The target is the MurNAc-LAA domain-containing protein from Herbinix luporum.

Target sequence: MPTSTIILDAGHGGNSLGGAYGFRYEKDDNLRLALEVGKYLTEYGYRVEYTRTTDIFLSQIDRVNFANSLRASLLLSFYRMGEELCINEQEVSFEVDSMDSISESIAINIALELRPLGFINYRIVVRTELPILRDSHMPAMTISVGNLKSTYDNYLFDTWFNEIAAGIARGIYSIIPVYS

Starting minibinder sequence: RDRRRGRGRDERGREVVADNLDDARDVAQTIDDIERILRKNPGNPYLLRLYERLVRLYEELTA

Here is the predicted structure of the unmutated complex.
Amino acid sequence: MPTSTIILDAGHGGNSLGGAYGFRYEKDDNLRLALEVGKYLTEYGYRVEYTRTTDIFLSQIDRVNFANSLRASLLLSFYRMGEELCINEQEVSFEVDSMDSISESIAINIALELRPLGFINYRIVVRTELPILRDSHMPAMTISVGNLKSTYDNYLFDTWFNEIAAGIARGIYSIIPVYS
Amino acid sequence: RDRRRGRGRDERGREVVADNLDDARDVAQTIDDIERILRKNPGNPYLLRLYERLVRLYEELTA
Repeated sequence: MPTSTIILDAGHGGNSLGGAYGFRYEKDDNLRLALEVGKYLTEYGYRVEYTRTTDIFLSQIDRVNFANSLRASLLLSFYRMGEELCINEQEVSFEVDSMDSISESIAINIALELRPLGFINYRIVVRTELPILRDSHMPAMTISVGNLKSTYDNYLFDTWFNEIAAGIARGIYSIIPVYS
Repeated sequence: RDRRRGRGRDERGREVVADNLDDARDVAQTIDDIERILRKNPGNPYLLRLYERLVRLYEELTA
């Protein structure tokens, strides 16, 4: 049976900074978390592919084209909440193309893994207009771990960085078989 | 119940689920969501394990 491929997509990059909190830029948190998650997934035996591994700009179309050039079991795109949007600190948020799906199940699995680390709230939003969700040819979802503009959420993110990455990887591992 | 949690649509009309995993009522709703997915995917061993983890969490929160 072929090894399952997971595509990790660090949002923003290069001149696209994402959100900011002082000199902390979302693009850098996205990249370092994506890389750390990929390390744990590789240890599980997945094939891991990245849209970027350095600080470069990629359009949404670039990310979709890269993903669709591969036969992957999951595309996971990394972001952070960067504005005061919703109310709850300590939240992990996901965007999916539909409810009642494998993406929703993976989101809930990951949320359970992150709960002991202080991310007691989870949120799943259907967003059919995002090109990576709309146009990708495999299950695709975004993940945002906490709000970059929240001092407390950044404390949790930084304190538990490795455990957060390991928990995301476990959440995927619990649902997507390594060999499919 | 906290109005910021639950099932519905946000101000842009997007479908939303939002639960607090320290709240037993919210965990019960999360369990209901997984049961719906299981009915569409009966016997899926990965979903059954997720279901069991959620039930265990619910039991911890109500003990």

Every structure and every change in binding described here is a computed prediction, not a measurement.

## Step 1: I34Y

I34, in the binder's first helix, rests against target I108. With tyrosine there, predicted affinity is far lower, and the model cannot place the binder with confidence. The ring is probably too bulky for this spot between helices. The starting design remains the incumbent.

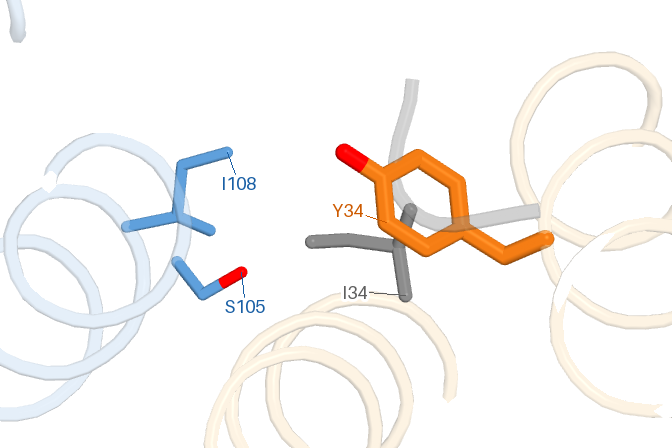
I34Y, overlaid on the earlier pose near target S105 and I108, with the old side chain gray, the new one orange and target residues blue. Throughout, dashed lines are the polar contacts of just the one model drawn; only those that persist from model to model count as bonds in the text.

## Step 2: R7L

R7, on the binder's first strand, only grazes target Y122. The leucine variant is much less likely to bind, by the model, and is dropped. No reliable pose emerges, and so faint a contact does not explain the loss.

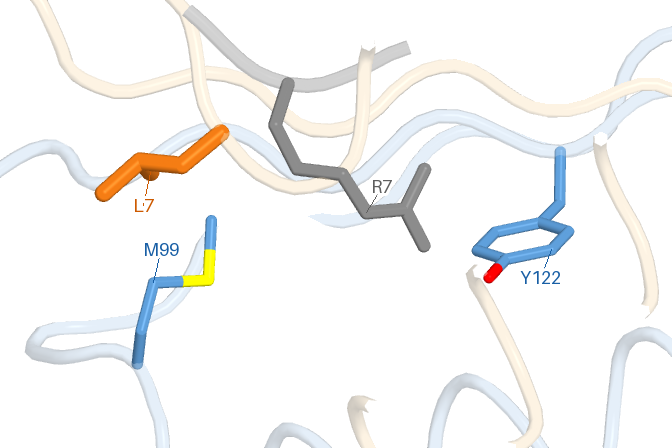
R7L with target M99 and Y122.

## Step 3: E15Y, R36Y, R49Q

E15, on the binder's second strand, touches target M99 and pairs backbones with V126. In the binder's helices, R36 forms a salt bridge with target D100, and R49 brushes target S174.

Predicted affinity falls sharply, so the incumbent stays. There is no dependable pose to inspect. Losing the salt bridge may matter, but the edits cannot be separated.

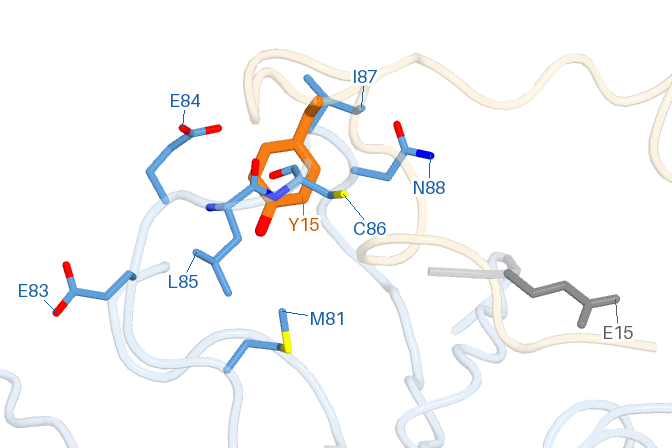
E15Y, overlaid on the earlier pose near target M81 and E83 through N88.

## Step 4: L21T, D33S, I34A

Binder loop residue L21 nestles against target A111, L112, R115 and Y122, while its backbone hydrogen-bonds to R115 and I120. D33 sits near the similarly charged target E104, and I34 meets target I108.

By the model, this variant is far less likely to bind, and it is discarded with its pose unresolved. Shrinking two hydrophobic side chains at once is a plausible cause.

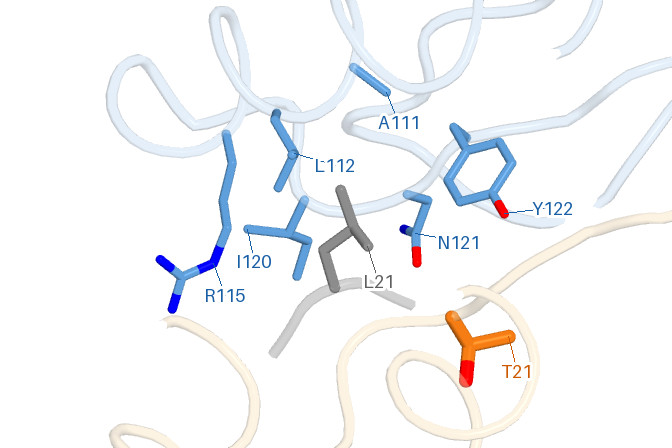
L21T, overlaid on the earlier pose among target A111, L112, R115 and I120 through Y122.

## Step 5: L61N

L61, near the end of the binder's second helix, hardly reaches target R115. Asparagine gives much lower predicted affinity and is not kept. The model finds no convincing pose. Perhaps the leucine supports the binder's own fold, since its target contact explains little.

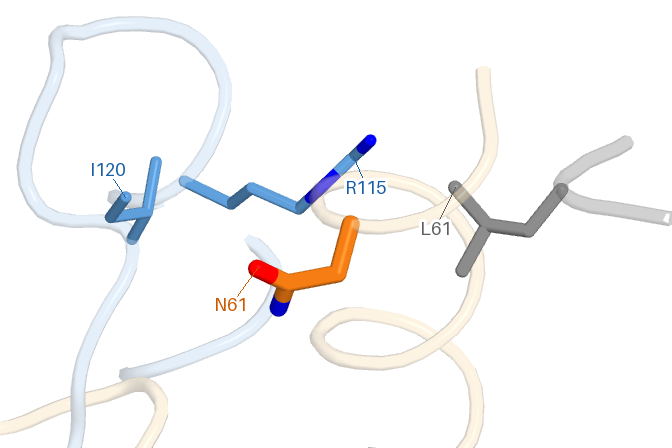
L61N, overlaid on the earlier pose near target R115 and I120.

## Step 6: R4E, Q29H, D33S

Binder loop residue R4 hydrogen-bonds to target N88. In the first helix, Q29 has no lasting target contact, and D33 lies close to target E104.

Predicted affinity is higher, and this variant becomes the incumbent. E4 grazes target R123, H29 stays uninvolved, and S33 lightly touches target E104 and I108. Some contacts disappear, including binder K40's salt bridge to target D100. Relieving the repulsion with E104 could explain the gain, though no edit is tested alone.

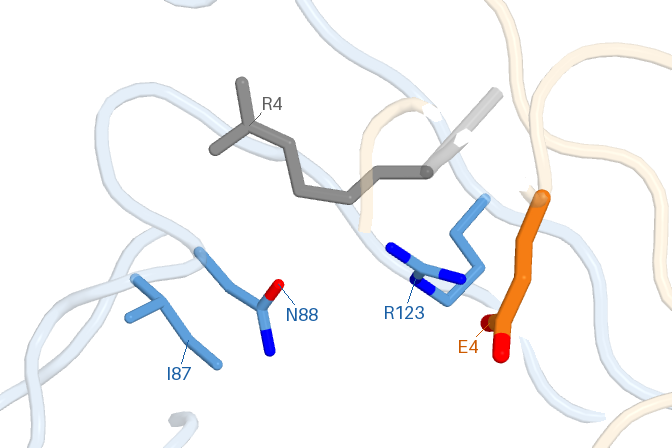
R4E with target I87, N88 and R123.

## Step 7: R1Y

The binder's first residue, R1, lies against target I87. With tyrosine, the design is more likely to bind, by the model, and the edit is carried forward. Y1 makes no consistent target contact in this pose, so the contacts leave the gain unexplained.

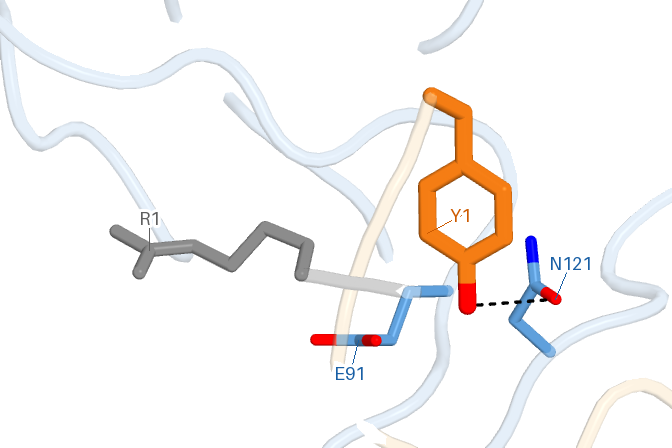
R1Y near target E91 and N121, with the old binder overlaid on the new pose.

## Step 8: Y46F

Y46, in the binder's second helix, leans on target S174. Removing its hydroxyl lowers predicted affinity, so tyrosine stays. F46 touches both S174 and I175, while binder A18 loses contact with target R123. The hydroxyl may suit this partly polar edge, although it shows no hydrogen bond to the target.

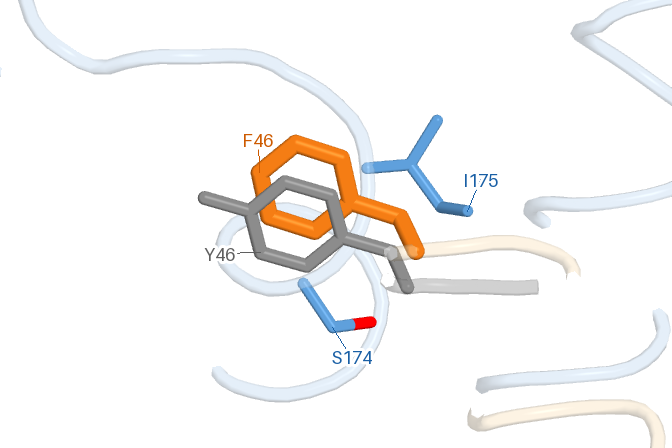
Y46F with target S174 and I175.

## Step 9: I37P

I37, in the binder's first helix, contacts target S101 and E104. The proline variant is less likely to bind, by the model, and is set aside. P37 touches target D100 instead. Proline cannot donate a backbone hydrogen bond, so it probably disturbs the helix.

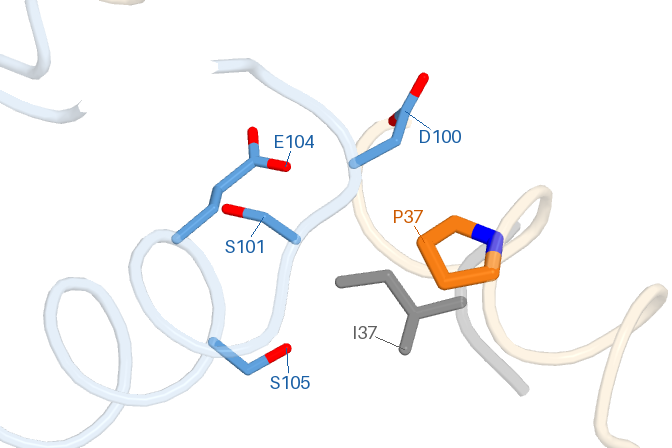
I37P with target D100, S101, E104 and S105.

## Step 10: Y1Q, R3F, R14F

Y1 has no stable target contact. Nearby, R3 hydrogen-bonds to target N88, forms a salt bridge with E91 and lies against the similarly charged R123. On the second strand, R14 touches target V125 near R127.

Predicted affinity goes down, and the incumbent holds. Q1 makes no lasting contact, F3 only skims the target, and F14 lies against target V125, R127 and E129. Trading polar contacts for exposed rings may be costly, but so may losing Y1.

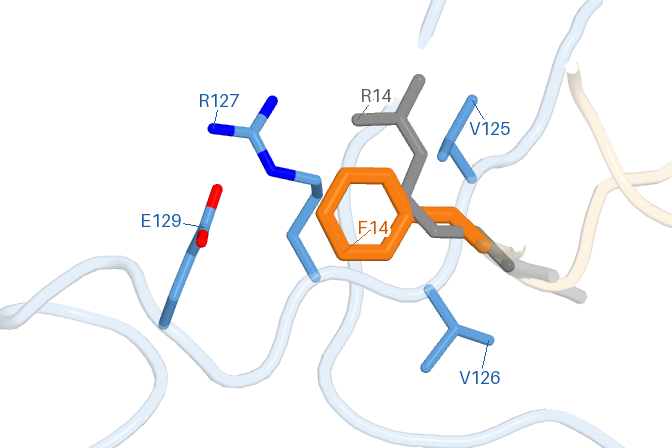
R14F with target V125, V126, R127 and E129.

## Step 11: D19Y

D19, on the binder's second strand, pairs backbones with target Y122, packs against it and makes a further hydrogen bond to it. Tyrosine raises predicted affinity, giving a new incumbent.

Y19 gives up the extra hydrogen bond but keeps the pairing and packing. Binder R14 also gains a salt bridge with target E129. Tyrosine favors strands more than aspartate does and offers Y122 a broader surface, either of which could help.

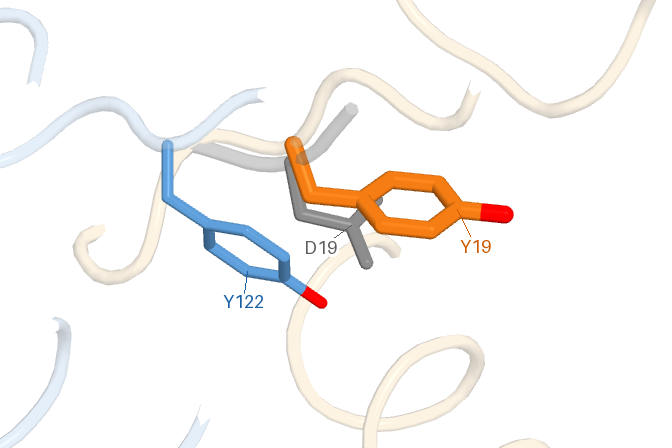
D19Y with target Y122.

## Step 12: R3Y

In the current incumbent, R3's notable contact is its closeness to target R123, another positive charge. Predicted affinity is about the same with tyrosine, and the edit is not adopted. Y3 settles against R123, which suggests that the repulsion costs little in this loop.

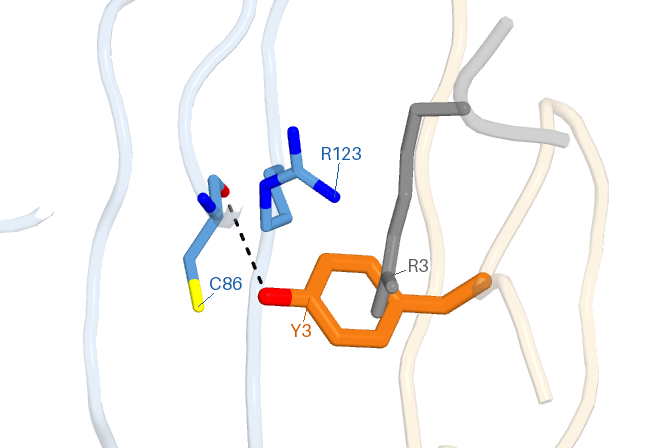
R3Y near target C86 and R123, with the old binder overlaid on the new pose.

## Step 13: R3W, L21A, L50A

R3 sits near target R123, and L21 fits against target A111, R115 and Y122. L50, in the second helix, covers target S105, I108 and N109.

The model rates this variant far less likely to bind, and it is rejected. No trustworthy pose remains. Cutting both leucines back to alanine probably strips away important packing, though the tryptophan could contribute.

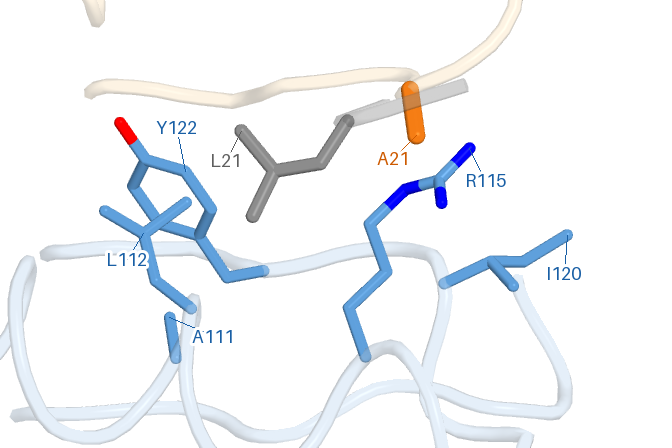
L21A with target A111, L112, R115, I120 and Y122.

## Step 14: L21F, I37F, L47E

L21 occupies that same patch. I37 now meets target D100, E104 and S105, while L47, in the second helix, just reaches S105.

Predicted affinity is lower, leaving the incumbent in place. F21 adds contact with target L112 but loses the backbone hydrogen bond to R115. F37 shifts to target D100, S101 and I102, and E47 hydrogen-bonds to target S105. The larger rings may fit less well despite their new contacts, but no single edit can be blamed.

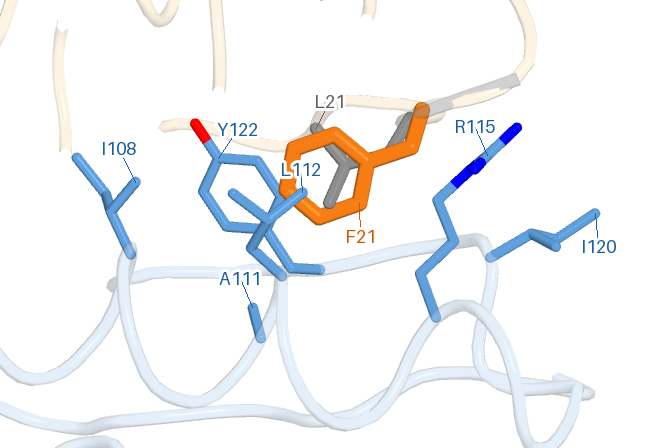
L21F with target I108, A111, L112, R115, I120 and Y122.

## Step 15: Y1F, R3L, R14Q

Y1 now touches target N88, and R3 is near target R123. R14 lies against target V125 and R127 and forms a salt bridge with E129.

Predicted affinity barely moves, so the incumbent stays. F1 has no persistent contact, L3 hydrogen-bonds through its backbone to target R123, and Q14 only brushes its neighbors. The salt bridge seems dispensable, unless the other changes offset its loss.

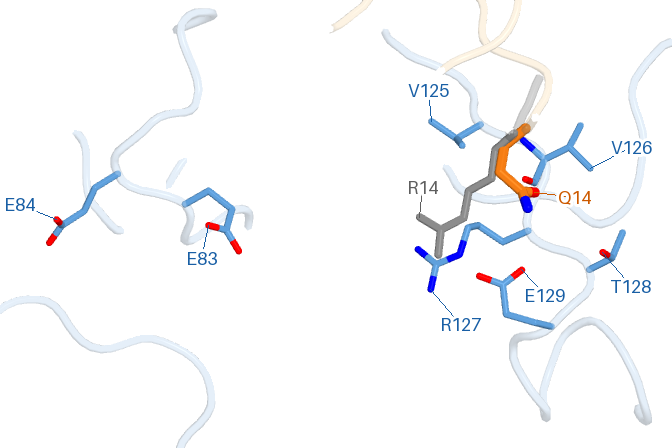
R14Q with target E83, E84 and V125 through E129.

## Step 16: I34T

I34 rests on target S105 and I108. The threonine variant is about as likely to bind, by the model, and is not retained. T34 only grazes I108, but binder L54 gains contact with that residue and may compensate. Set beside step 1, this suggests the position tolerates a small branched side chain better than a large ring.

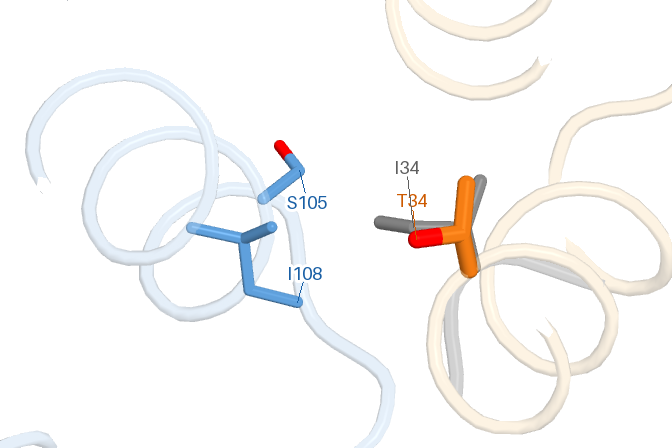
I34T with target S105 and I108.

## Step 17: A18L

A18, on the second strand, touches target R123. Leucine leaves predicted affinity essentially unchanged, and alanine stays. L18 meets the same arginine, so the added bulk apparently finds nothing more to grip.

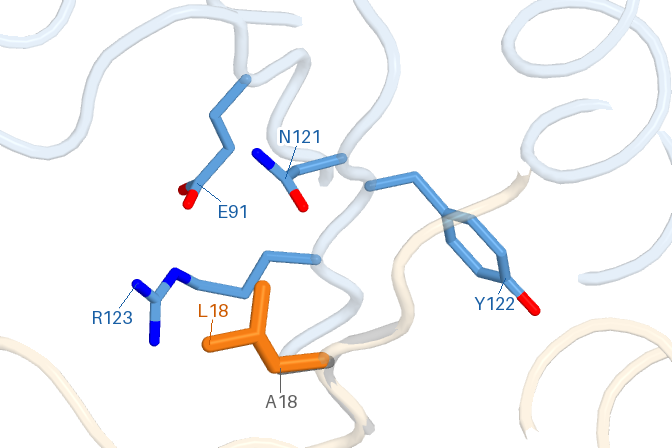
A18L with target E91 and N121 through R123.

## Step 18: L57V

L57, in the second helix, lies against target R115. Valine makes no clear difference to predicted affinity and is not taken up. V57 only lightly touches target L112 and R115, suggesting that close packing here matters little.

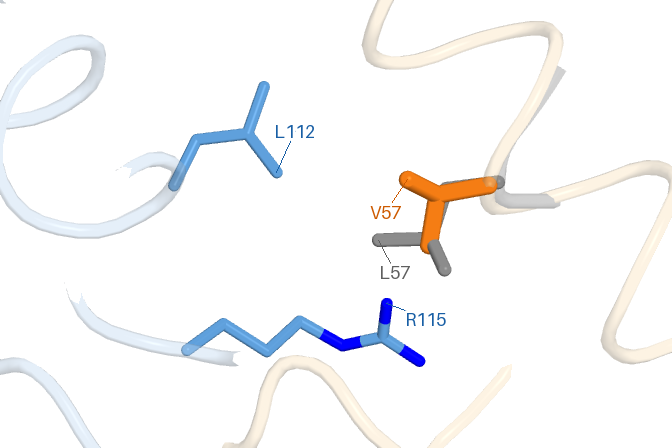
L57V with target L112 and R115.

## What this target wants

The best design is the incumbent from step 11, carrying R1Y, R4E, D19Y, Q29H and D33S. Its predicted affinity is far higher than the starting design's, and its interface is modelled with confidence.

Final sequence: YDRERGRGRDERGREVVAYNLDDARDVAHTIDSIERILRKNPGNPYLLRLYERLVRLYEELTA

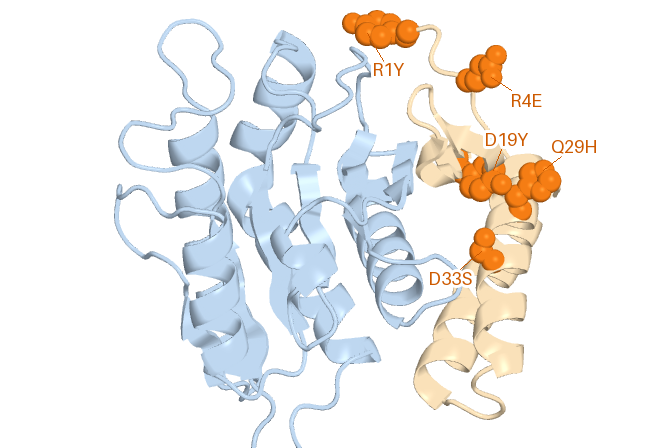
The final complex, with the target pale blue, the binder pale orange and side chains that differ from the start as orange spheres.

The predictions favor a binder that pairs with the target's strand and covers the neighboring helix. Binder E15, V17 and Y19 pair backbones with target V126, I124 and Y122, and tyrosine does better than aspartate at position 19.

Along the target's helix, binder L21, T30, I34, L50 and L54 cover the patch around I108, A111 and L112 with medium-sized, mostly hydrophobic side chains. Leucine looks safest at 21 and 50, although both were only changed alongside other edits. Around this patch, binder D22, R36 and R53 complement the charges of target R115, D100 and E113. A neutral residue at 33 may help beside target E104.

The model also prefers tyrosine to arginine at binder position 1, and favors keeping R7, Y46 and L61, for reasons the contacts do not settle. Positions 3, 18 and 57 accept some change without gain. The changes to avoid, by these predictions, are a large ring at 34, proline at 37, and shrinking several hydrophobic contact residues at once.